# Designing an antibody against YcfA

A helix that mixes lysine and arginine with leucine and tyrosine poses an awkward problem for a binder. Its charges like water or an acidic partner, while its greasy side chains favor burial, and the two kinds sit side by side. YcfA presents such a helix, bordered by loops and its N-terminus, to the antibody Fv followed here. All structures and binding effects are computed, and none comes from an experiment.

Target sequence: MKSISGKEFAKILEQNGWQLLRINGSHHIYGKPNNPARISVPIHGNQALKPGLLRYFLKVANLTDNDL

Starting antibody: VH: EVQLQQSGPELVKPGASVKISCKASGYTLTEPTTNWVKQSHGKSLEWIGDILHVNGKTSYNQKFKARATLTVDKSSSTAYMELRSLTSEDSAVYYCVKSLLNEDDNAVMDVWGTGTTVTVSS VL: DIVMTQSPASLAVSLGQRATISCRASKSVKFFNDNGLHWYQQKPGQPPKLLIYLASSLESGVPVRFSGSGSGTDFTLNIHPVEEEDVATYYCQHEGIYSITFGSGTKLEIK

The predicted pose of the binder on its target:
Amino acid sequence: MKSISGKEFAKILEQNGWQLLRINGSHHIYGKPNNPARISVPIHGNQALKPGLLRYFLKVANLTDNDL
Amino acid sequence: EVQLQQSGPELVKPGASVKISCKASGYTLTEPTTNWVKQSHGKSLEWIGDILHVNGKTSYNQKFKARATLTVDKSSSTAYMELRSLTSEDSAVYYCVKSLLNEDDNAVMDVWGTGTTVTVSS
Amino acid sequence: DIVMTQSPASLAVSLGQRATISCRASKSVKFFNDNGLHWYQQKPGQPPKLLIYLASSLESGVPVRFSGSGSGTDFTLNIHPVEEEDVATYYCQHEGIYSITFGSGTKLEIK
Repeated sequence: MKSISGKEFAKILEQNGWQLLRINGSHHIYGKPNNPARISVPIHGNQALKPGLLRYFLKVANLTDNDL
Repeated sequence: EVQLQQSGPELVKPGASVKISCKASGYTLTEPTTNWVKQSHGKSLEWIGDILHVNGKTSYNQKFKARATLTVDKSSSTAYMELRSLTSEDSAVYYCVKSLLNEDDNAVMDVWGTGTTVTVSS
Repeated sequence: DIVMTQSPASLAVSLGQRATISCRASKSVKFFNDNGLHWYQQKPGQPPKLLIYLASSLESGVPVRFSGSGSGTDFTLNIHPVEEEDVATYYCQHEGIYSITFGSGTKLEIK
């Protein structure tokens, strides 16, 4: 599993139908039509997402490391 | 605060199944994940799998994948683990564990349930 | 899967002294600038409690006499000074994207 930044993950989310709804501080909030989940992606330059958070985000977005 | 109450002890025969409940109380956490952990002989800890409440997406430890089924009931805030084809090796305490977002923007297994003792009789 | 090896299996330490518990991963648990390694305390009759996350970060409410260090494959939990309430079994835990694994545990006693 390679590491991925918040910025890179946000791009993957957009490629998979998630839309930026708002920006709250360093967090970019994503949503998807007909999906109640929200993904609050921390964006800090090229800083990698923490492993537990990435694991959580992948499940919410129904993605795997093959999508990264 | 989140508190996890698990169902009571189970005494079952080999070959049977058990279904353990884990009910969360307190305020709602955004998109919680429930993990299940087996503790054998009061020492060995093994991760069984996890389930995401919002969409029911599961991941399993390969060791348990054929015999375990994780589900959730969102209306009652209750997670379930069913373990089938039980043997004496399955006698253990089973915990549900919530992964919570901490102050470093990481999700970490932090809140443990009360535990459910399963005893498989010969 | 990553195998987590703890040593010693048990130790006895005098009150006020230092307890040192080791955890070794069969492969690096390093994730960019972080280590996917956590420490738990389990007192008799209780579920485990999170002490340290990402190798060295102290969970809220945990006394500063607990500290974690290490990177890659070799990790240490230190307790200094040891107090009576620290009688417990301590576990390290690896968190990967696909799996979660635990060390075999280290039982701490007061001598």

Antibody residues carry H: for the heavy chain or L: for the light chain, numbered sequentially along each, and unprefixed residues belong to YcfA. Each round applies substitutions to the current lead, the best design so far, and is judged against it.

Round 1. H:Asp50Phe replaces a CDR-H2 aspartate that forms salt bridges with Arg55 and Lys59 on the helix. The modelled interface improves greatly, and this becomes the current lead. The phenylalanine lies against Lys59 and the antibody shifts, giving up some hydrogen bonds while L:Phe31 reaches Arg55 and Leu58 and L:Phe32 reaches Met1. Covering the lysine's hydrocarbon stem, together with this new seating, probably outweighs the lost charge pairs.

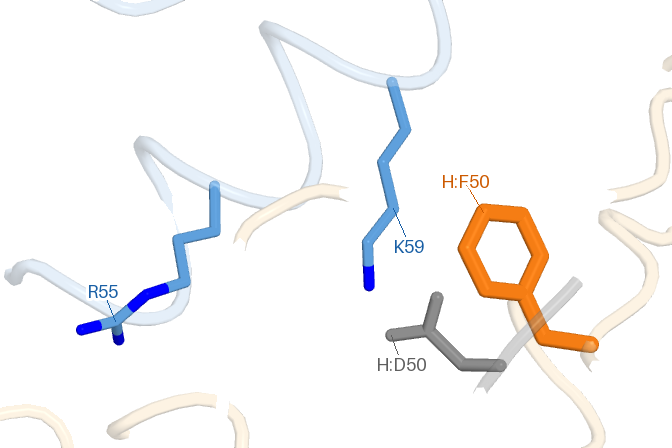
H:Asp50Phe beside Arg55 and Lys59, with the old side chain gray, the new one orange and target residues blue. Throughout, dashed lines are the polar contacts of just the one model drawn; the text counts only contacts that most of the models share.

Round 2. H:Phe50Asp/H:Glu103Asp/H:Asn106Tyr/L:Phe31Leu alters the Lys59 contact, a CDR-H3 hydrogen bond to His27, a glancing contact with Lys50 through Gly52, and a CDR-L1 ring resting on Pro51, Leu54, Arg55 and Leu58. Predicted affinity is far lower. The complex has no reliable modelled arrangement, so new contacts cannot be read. Undoing round 1 while shrinking a well-seated ring is a plausible cause.

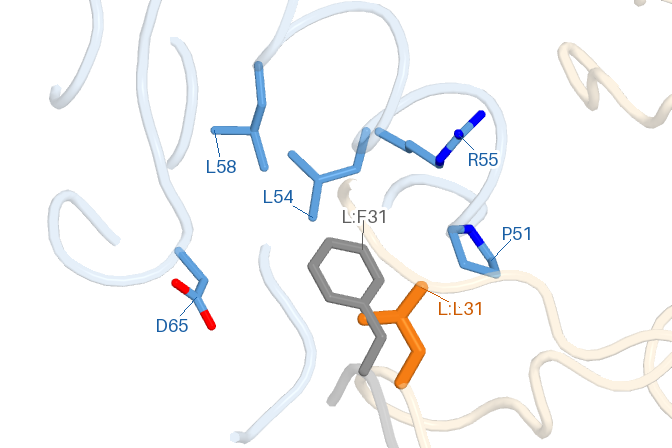
L:Phe31Leu with Pro51, Leu54, Arg55, Leu58 and Asp65.

Round 3. L:Phe32Trp/L:Glu95Asp changes a CDR-L1 ring nestled among Met1 through Ile4, Leu54 and Leu68, and a CDR-L3 glutamate lying along Arg55. The pair is predicted to be very damaging. The aspartate gains a salt bridge and a backbone hydrogen bond to Arg55, but the tryptophan keeps only Ser3, Ile4 and Leu68, and L:Ile97 loses Thr64 and Asp65. The larger ring may fit poorly and disturb the neighboring loop.

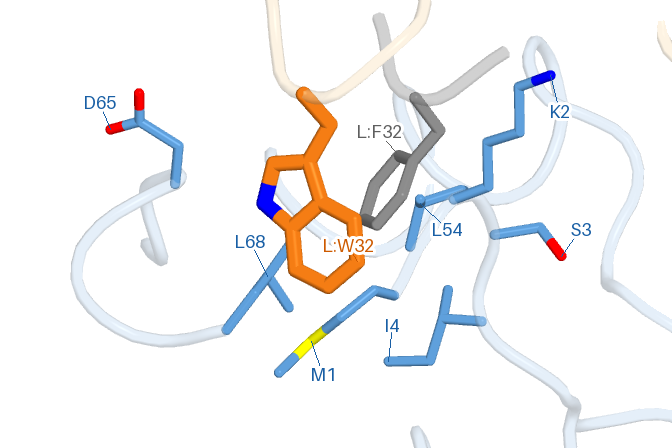
L:Phe32Trp with Met1 through Ile4, Leu54 and Leu68.

Round 4. H:Val54Leu/L:Asn33Asp involves a CDR-H2 valine touching Ala37 and Val60 and a CDR-L1 asparagine hydrogen-bonded to the backbone of Lys2. The variant is expected to be a much weaker binder. Leucine reaches the same partners as valine, whereas aspartate only grazes Lys2 and Ser3. The lost hydrogen bonding is the likelier cost, perhaps because a carboxylate cannot donate a hydrogen bond as an amide can.

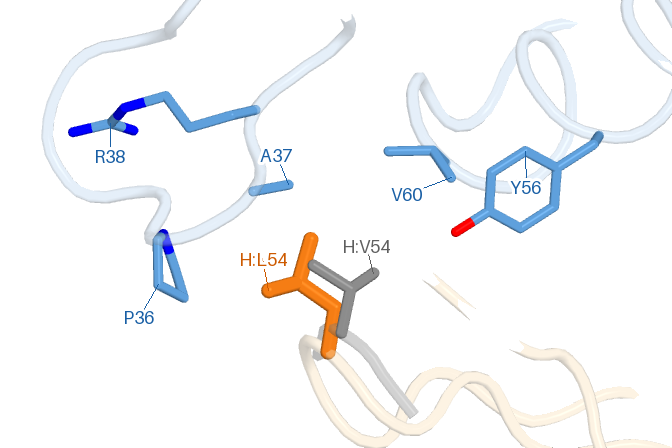
H:Val54Leu near Ala37, Tyr56 and Val60.

Round 5. H:Thr33Leu/H:Phe50Asp/L:Leu54Trp/L:Ile97Glu replaces a threonine skimming Tyr56 and Lys59, the ring on Lys59, a leucine on Pro51, and an isoleucine against Leu58, Thr64 and Asp65. The modelled interface deteriorates sharply. H:Leu33 meets Lys59, H:Asp50 pairs with its charge and L:Trp54 adds Lys50. However, the antibody moves, L:Glu97 ends up at Met1, and L:Phe31 loses Leu54, Arg55 and Leu58. The recovered salt bridge seems poor compensation for that packing.

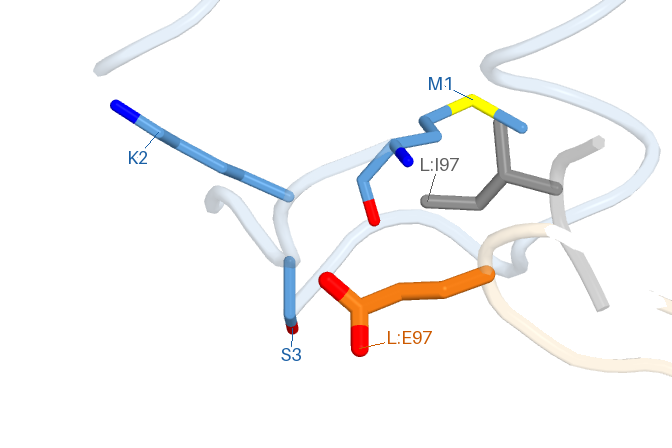
L:Ile97Glu near Met1, Lys2 and Ser3, with the old binder laid onto the new pose.

Round 6. H:Pro32Gly/H:Val54Pro/H:Asp104Ile/H:Ala107Asp changes residues that touch, respectively, Tyr56, Ala37 and Val60, Lys50 (faintly), and Gly52. Predicted affinity is lower. The glycine's backbone hydrogen-bonds to Tyr56, but the new proline misses Val60, and neither new CDR-H3 residue holds a lasting contact. Thinner nonpolar coverage of the helix may be responsible.

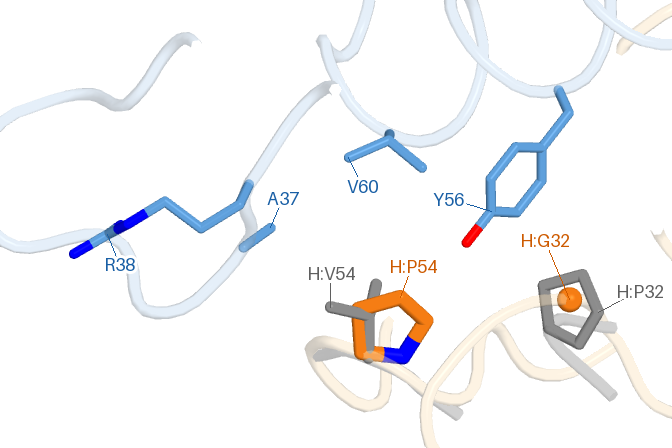
H:Val54Pro and H:Pro32Gly with Ala37, Tyr56 and Val60.

Round 7. H:Glu103Trp/L:Asn33Asp swaps the hydrogen-bond partners of His27 and the Lys2 backbone. This design is expected to be a weaker binder. Tryptophan settles against His27, Leu53 and Phe57, while the aspartate again loses its hold on Lys2. The parallel with round 4 casts suspicion on L:Asn33Asp, though it is never tested alone, and the tryptophan's own effect stays unknown.

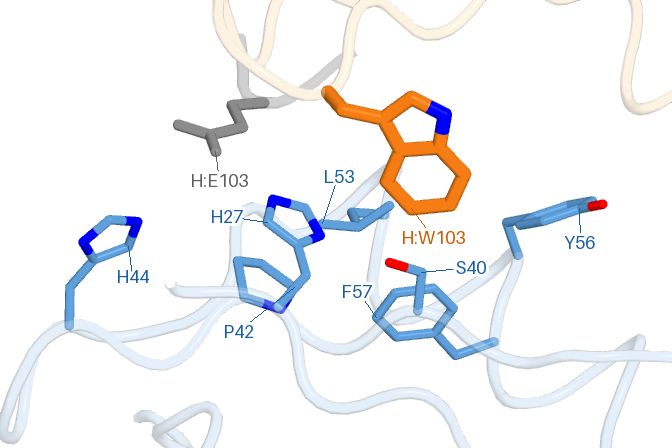
H:Glu103Trp with His27, Leu53 and Phe57.

Round 8. H:Lys57Leu replaces a CDR-H2 lysine that hydrogen-bonds to Asn62, just past the helix. The substitution is predicted to be damaging. Leucine merely brushes Lys59, so a useful polar contact appears to have been traded for almost no packing.

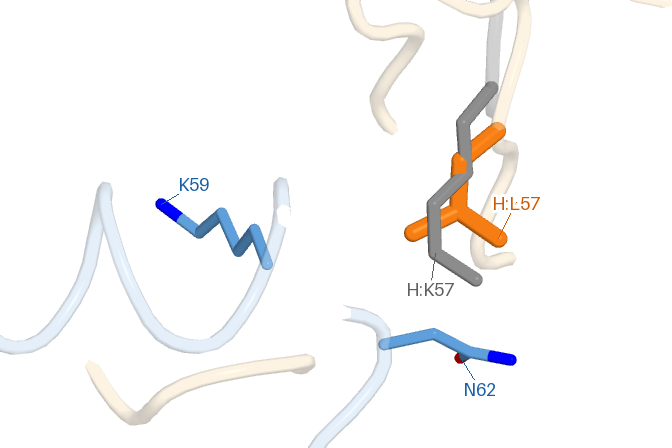
H:Lys57Leu beside Lys59 and Asn62.

Round 9. L:Ile97Ala shortens the CDR-L3 side chain that rests against Leu58, Thr64 and Asp65. Predicted affinity falls a long way. Alanine scarcely reaches Leu58 and Lys59, and although L:Phe31 picks up Asp65, the lone methyl group probably leaves this spot underfilled.

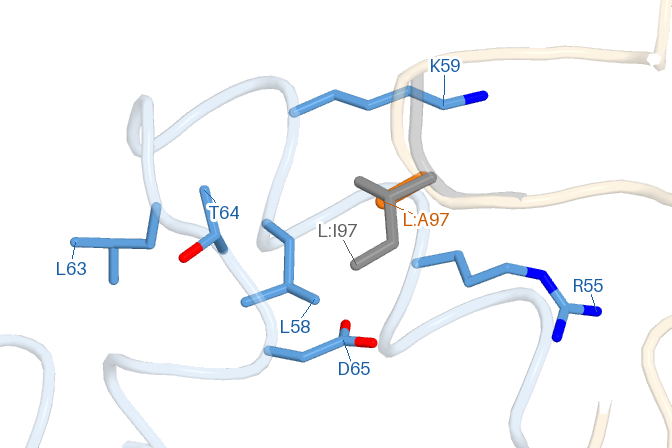
L:Ile97Ala with Leu58, Lys59, Thr64 and Asp65.

Round 10. L:Gly96Thr/L:Tyr98Val alters a glycine at the edge of Arg55 and a tyrosine that lies against Lys59 and Leu63 while hydrogen-bonding to the backbones of Leu58 and Leu63. The modelled interface deteriorates severely. Threonine makes only faint contact, valine makes none that persists, and L:Ile97 loses Asp65. Valine has neither tyrosine's reach nor its hydroxyl, which is the likeliest explanation, although replacing glycine could also strain the loop.

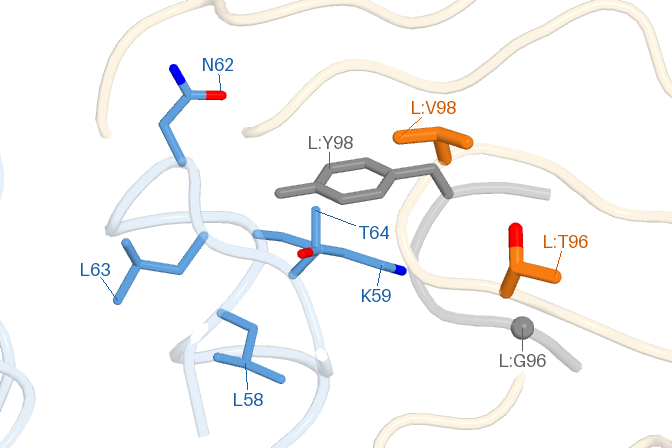
L:Tyr98Val and L:Gly96Thr near Leu58, Lys59 and Leu63.

Round 11. H:Phe50Glu/L:Phe32Leu exchanges the ring on Lys59 and the ring at the target's N-terminus. Predicted affinity is higher, and the current lead now carries both substitutions. Glutamate lies along Lys59 and also forms a salt bridge with it, its extra methylene perhaps allowing packing that aspartate lacks. Leucine retains Met1, Ser3, Ile4 and Leu68, while L:Phe31 gains Leu68 and H:Thr33 settles onto Tyr56. Either substitution could account for the gain.

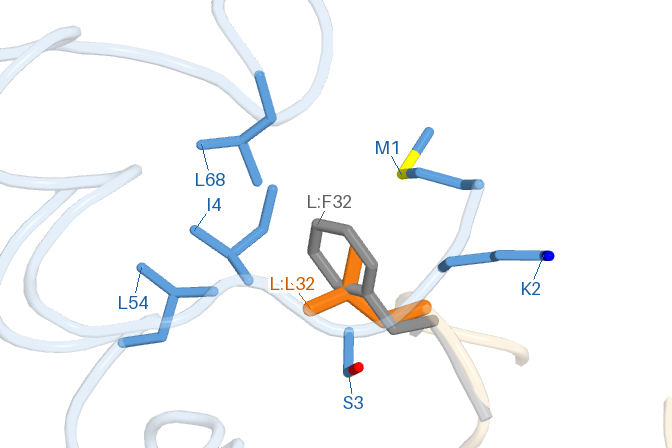
L:Phe32Leu with Met1 through Ile4, Leu54 and Leu68.

Round 12. H:Ala107Ile enlarges a CDR-H3 alanine that has no stable contact in the current lead. The substitution is predicted to be tolerated, with essentially no change, and is not kept. Isoleucine reaches Gly52, Leu53 and Tyr56, and the contacts do not explain why this brings no benefit.

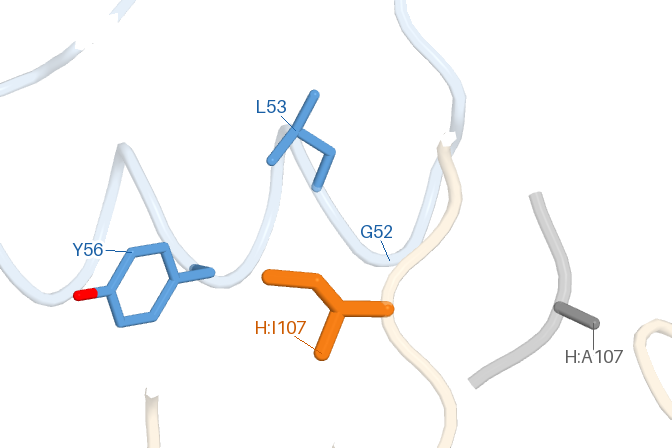
H:Ala107Ile with Gly52, Leu53 and Tyr56, with the old binder laid onto the new pose.

Round 13. H:Asn102Asp adds a charge at a CDR-H3 position with no regular partner on YcfA. Predicted affinity stays about level, and the current lead stands. The aspartate also makes no lasting contact, which probably explains the indifference.

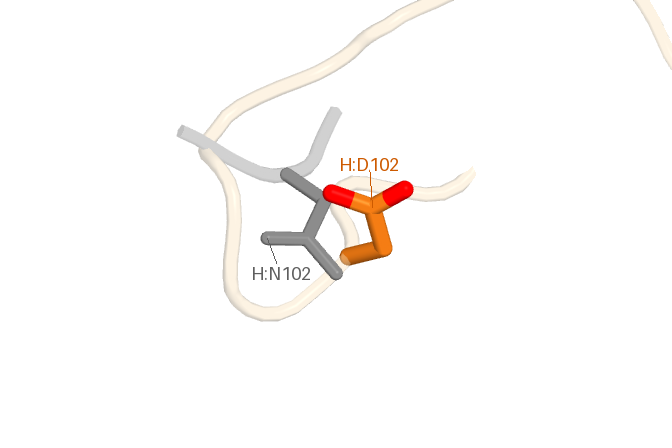
H:Asn102Asp, with no target residue close enough to be drawn.

Round 14. H:Pro32Val/H:Gly56Asp/H:Ala107Ile/L:Ser99Thr changes the CDR-H1 proline on Tyr56 and three residues that do not steadily engage the target. The combination is predicted to be advantageous and becomes the current lead. Valine keeps Tyr56, isoleucine touches Leu53 and Tyr56, and the other two remain out of contact. Hydrogen bonds appear between H:Asp105 and His27, L:Asn33 and the Lys2 backbone, and the L:Glu95 backbone and Arg55. Since H:Ala107Ile alone is neutral, the gain presumably needs at least one of its companions, perhaps through subtle loop adjustments.

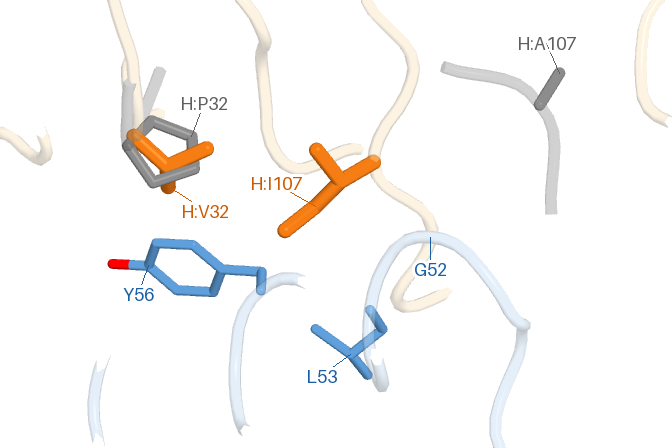
H:Ala107Ile and H:Pro32Val with Gly52, Leu53 and Tyr56, with the old binder laid onto the new pose.

Round 15. H:Glu50Asn/L:Gly96Arg replaces the glutamate paired with Lys59 and the glycine bordering Arg55. The result is expected to be a far weaker binder. No trustworthy arrangement of the complex emerges, so any explanation is tentative. Asparagine gives up both length and charge, and arginine would bring bulk and positive charge toward an already basic helix.

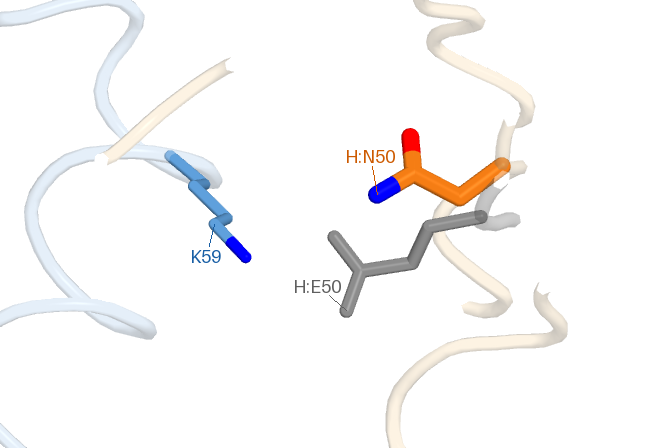
H:Glu50Asn beside Lys59.

The best design overall comes from round 14 and differs from the start by H:Pro32Val/H:Asp50Glu/H:Gly56Asp/H:Ala107Ile/L:Phe32Leu/L:Ser99Thr. Its interface is confidently modelled, and its predicted affinity is far higher than the starting antibody's.

Final antibody: VH: EVQLQQSGPELVKPGASVKISCKASGYTLTEVTTNWVKQSHGKSLEWIGEILHVNDKTSYNQKFKARATLTVDKSSSTAYMELRSLTSEDSAVYYCVKSLLNEDDNIVMDVWGTGTTVTVSS VL: DIVMTQSPASLAVSLGQRATISCRASKSVKFLNDNGLHWYQQKPGQPPKLLIYLASSLESGVPVRFSGSGSGTDFTLNIHPVEEEDVATYYCQHEGIYTITFGSGTKLEIK

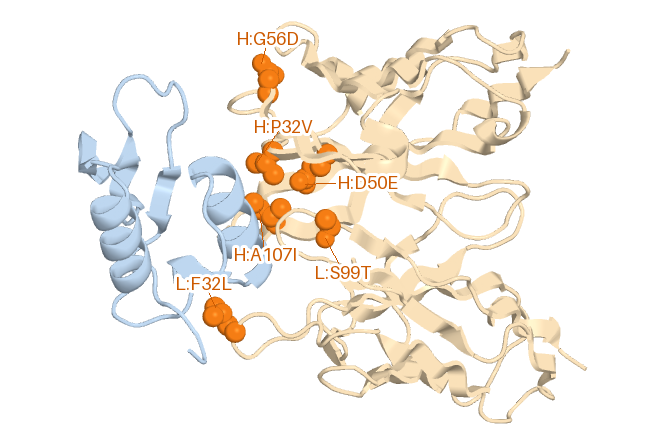
The final complex, with YcfA pale blue, the antibody pale orange and side chains that differ from the start as orange spheres.

For this target, the predictions favor close packing along the helix, secured by polar contacts at its edges. Position H:50 does best with a side chain long enough to lie along Lys59, such as glutamate or phenylalanine. The light chain's favored contacts are an aromatic ring at L:31 over Leu54, Arg55 and Leu58, leucine or phenylalanine at L:32 by the N-terminus, isoleucine's bulk at L:97, and tyrosine at L:98 to reach the backbone at the helix end. Nonpolar residues at H:32, H:52, H:54 and H:107 cover the patch around Tyr56 and Val60. H:Lys57 is worth keeping for Asn62, as L:Asn33 probably is for the Lys2 backbone.

The predictions argue against trimming L:97 or removing the polar tip of H:57. Less certainly, since these changes come only in combinations, they disfavor tryptophan at L:32, aspartate at L:33, valine at L:98 and replacing L:Gly96. Above all, they discourage adding an acid to meet the target's positive charges when packing is lost in exchange.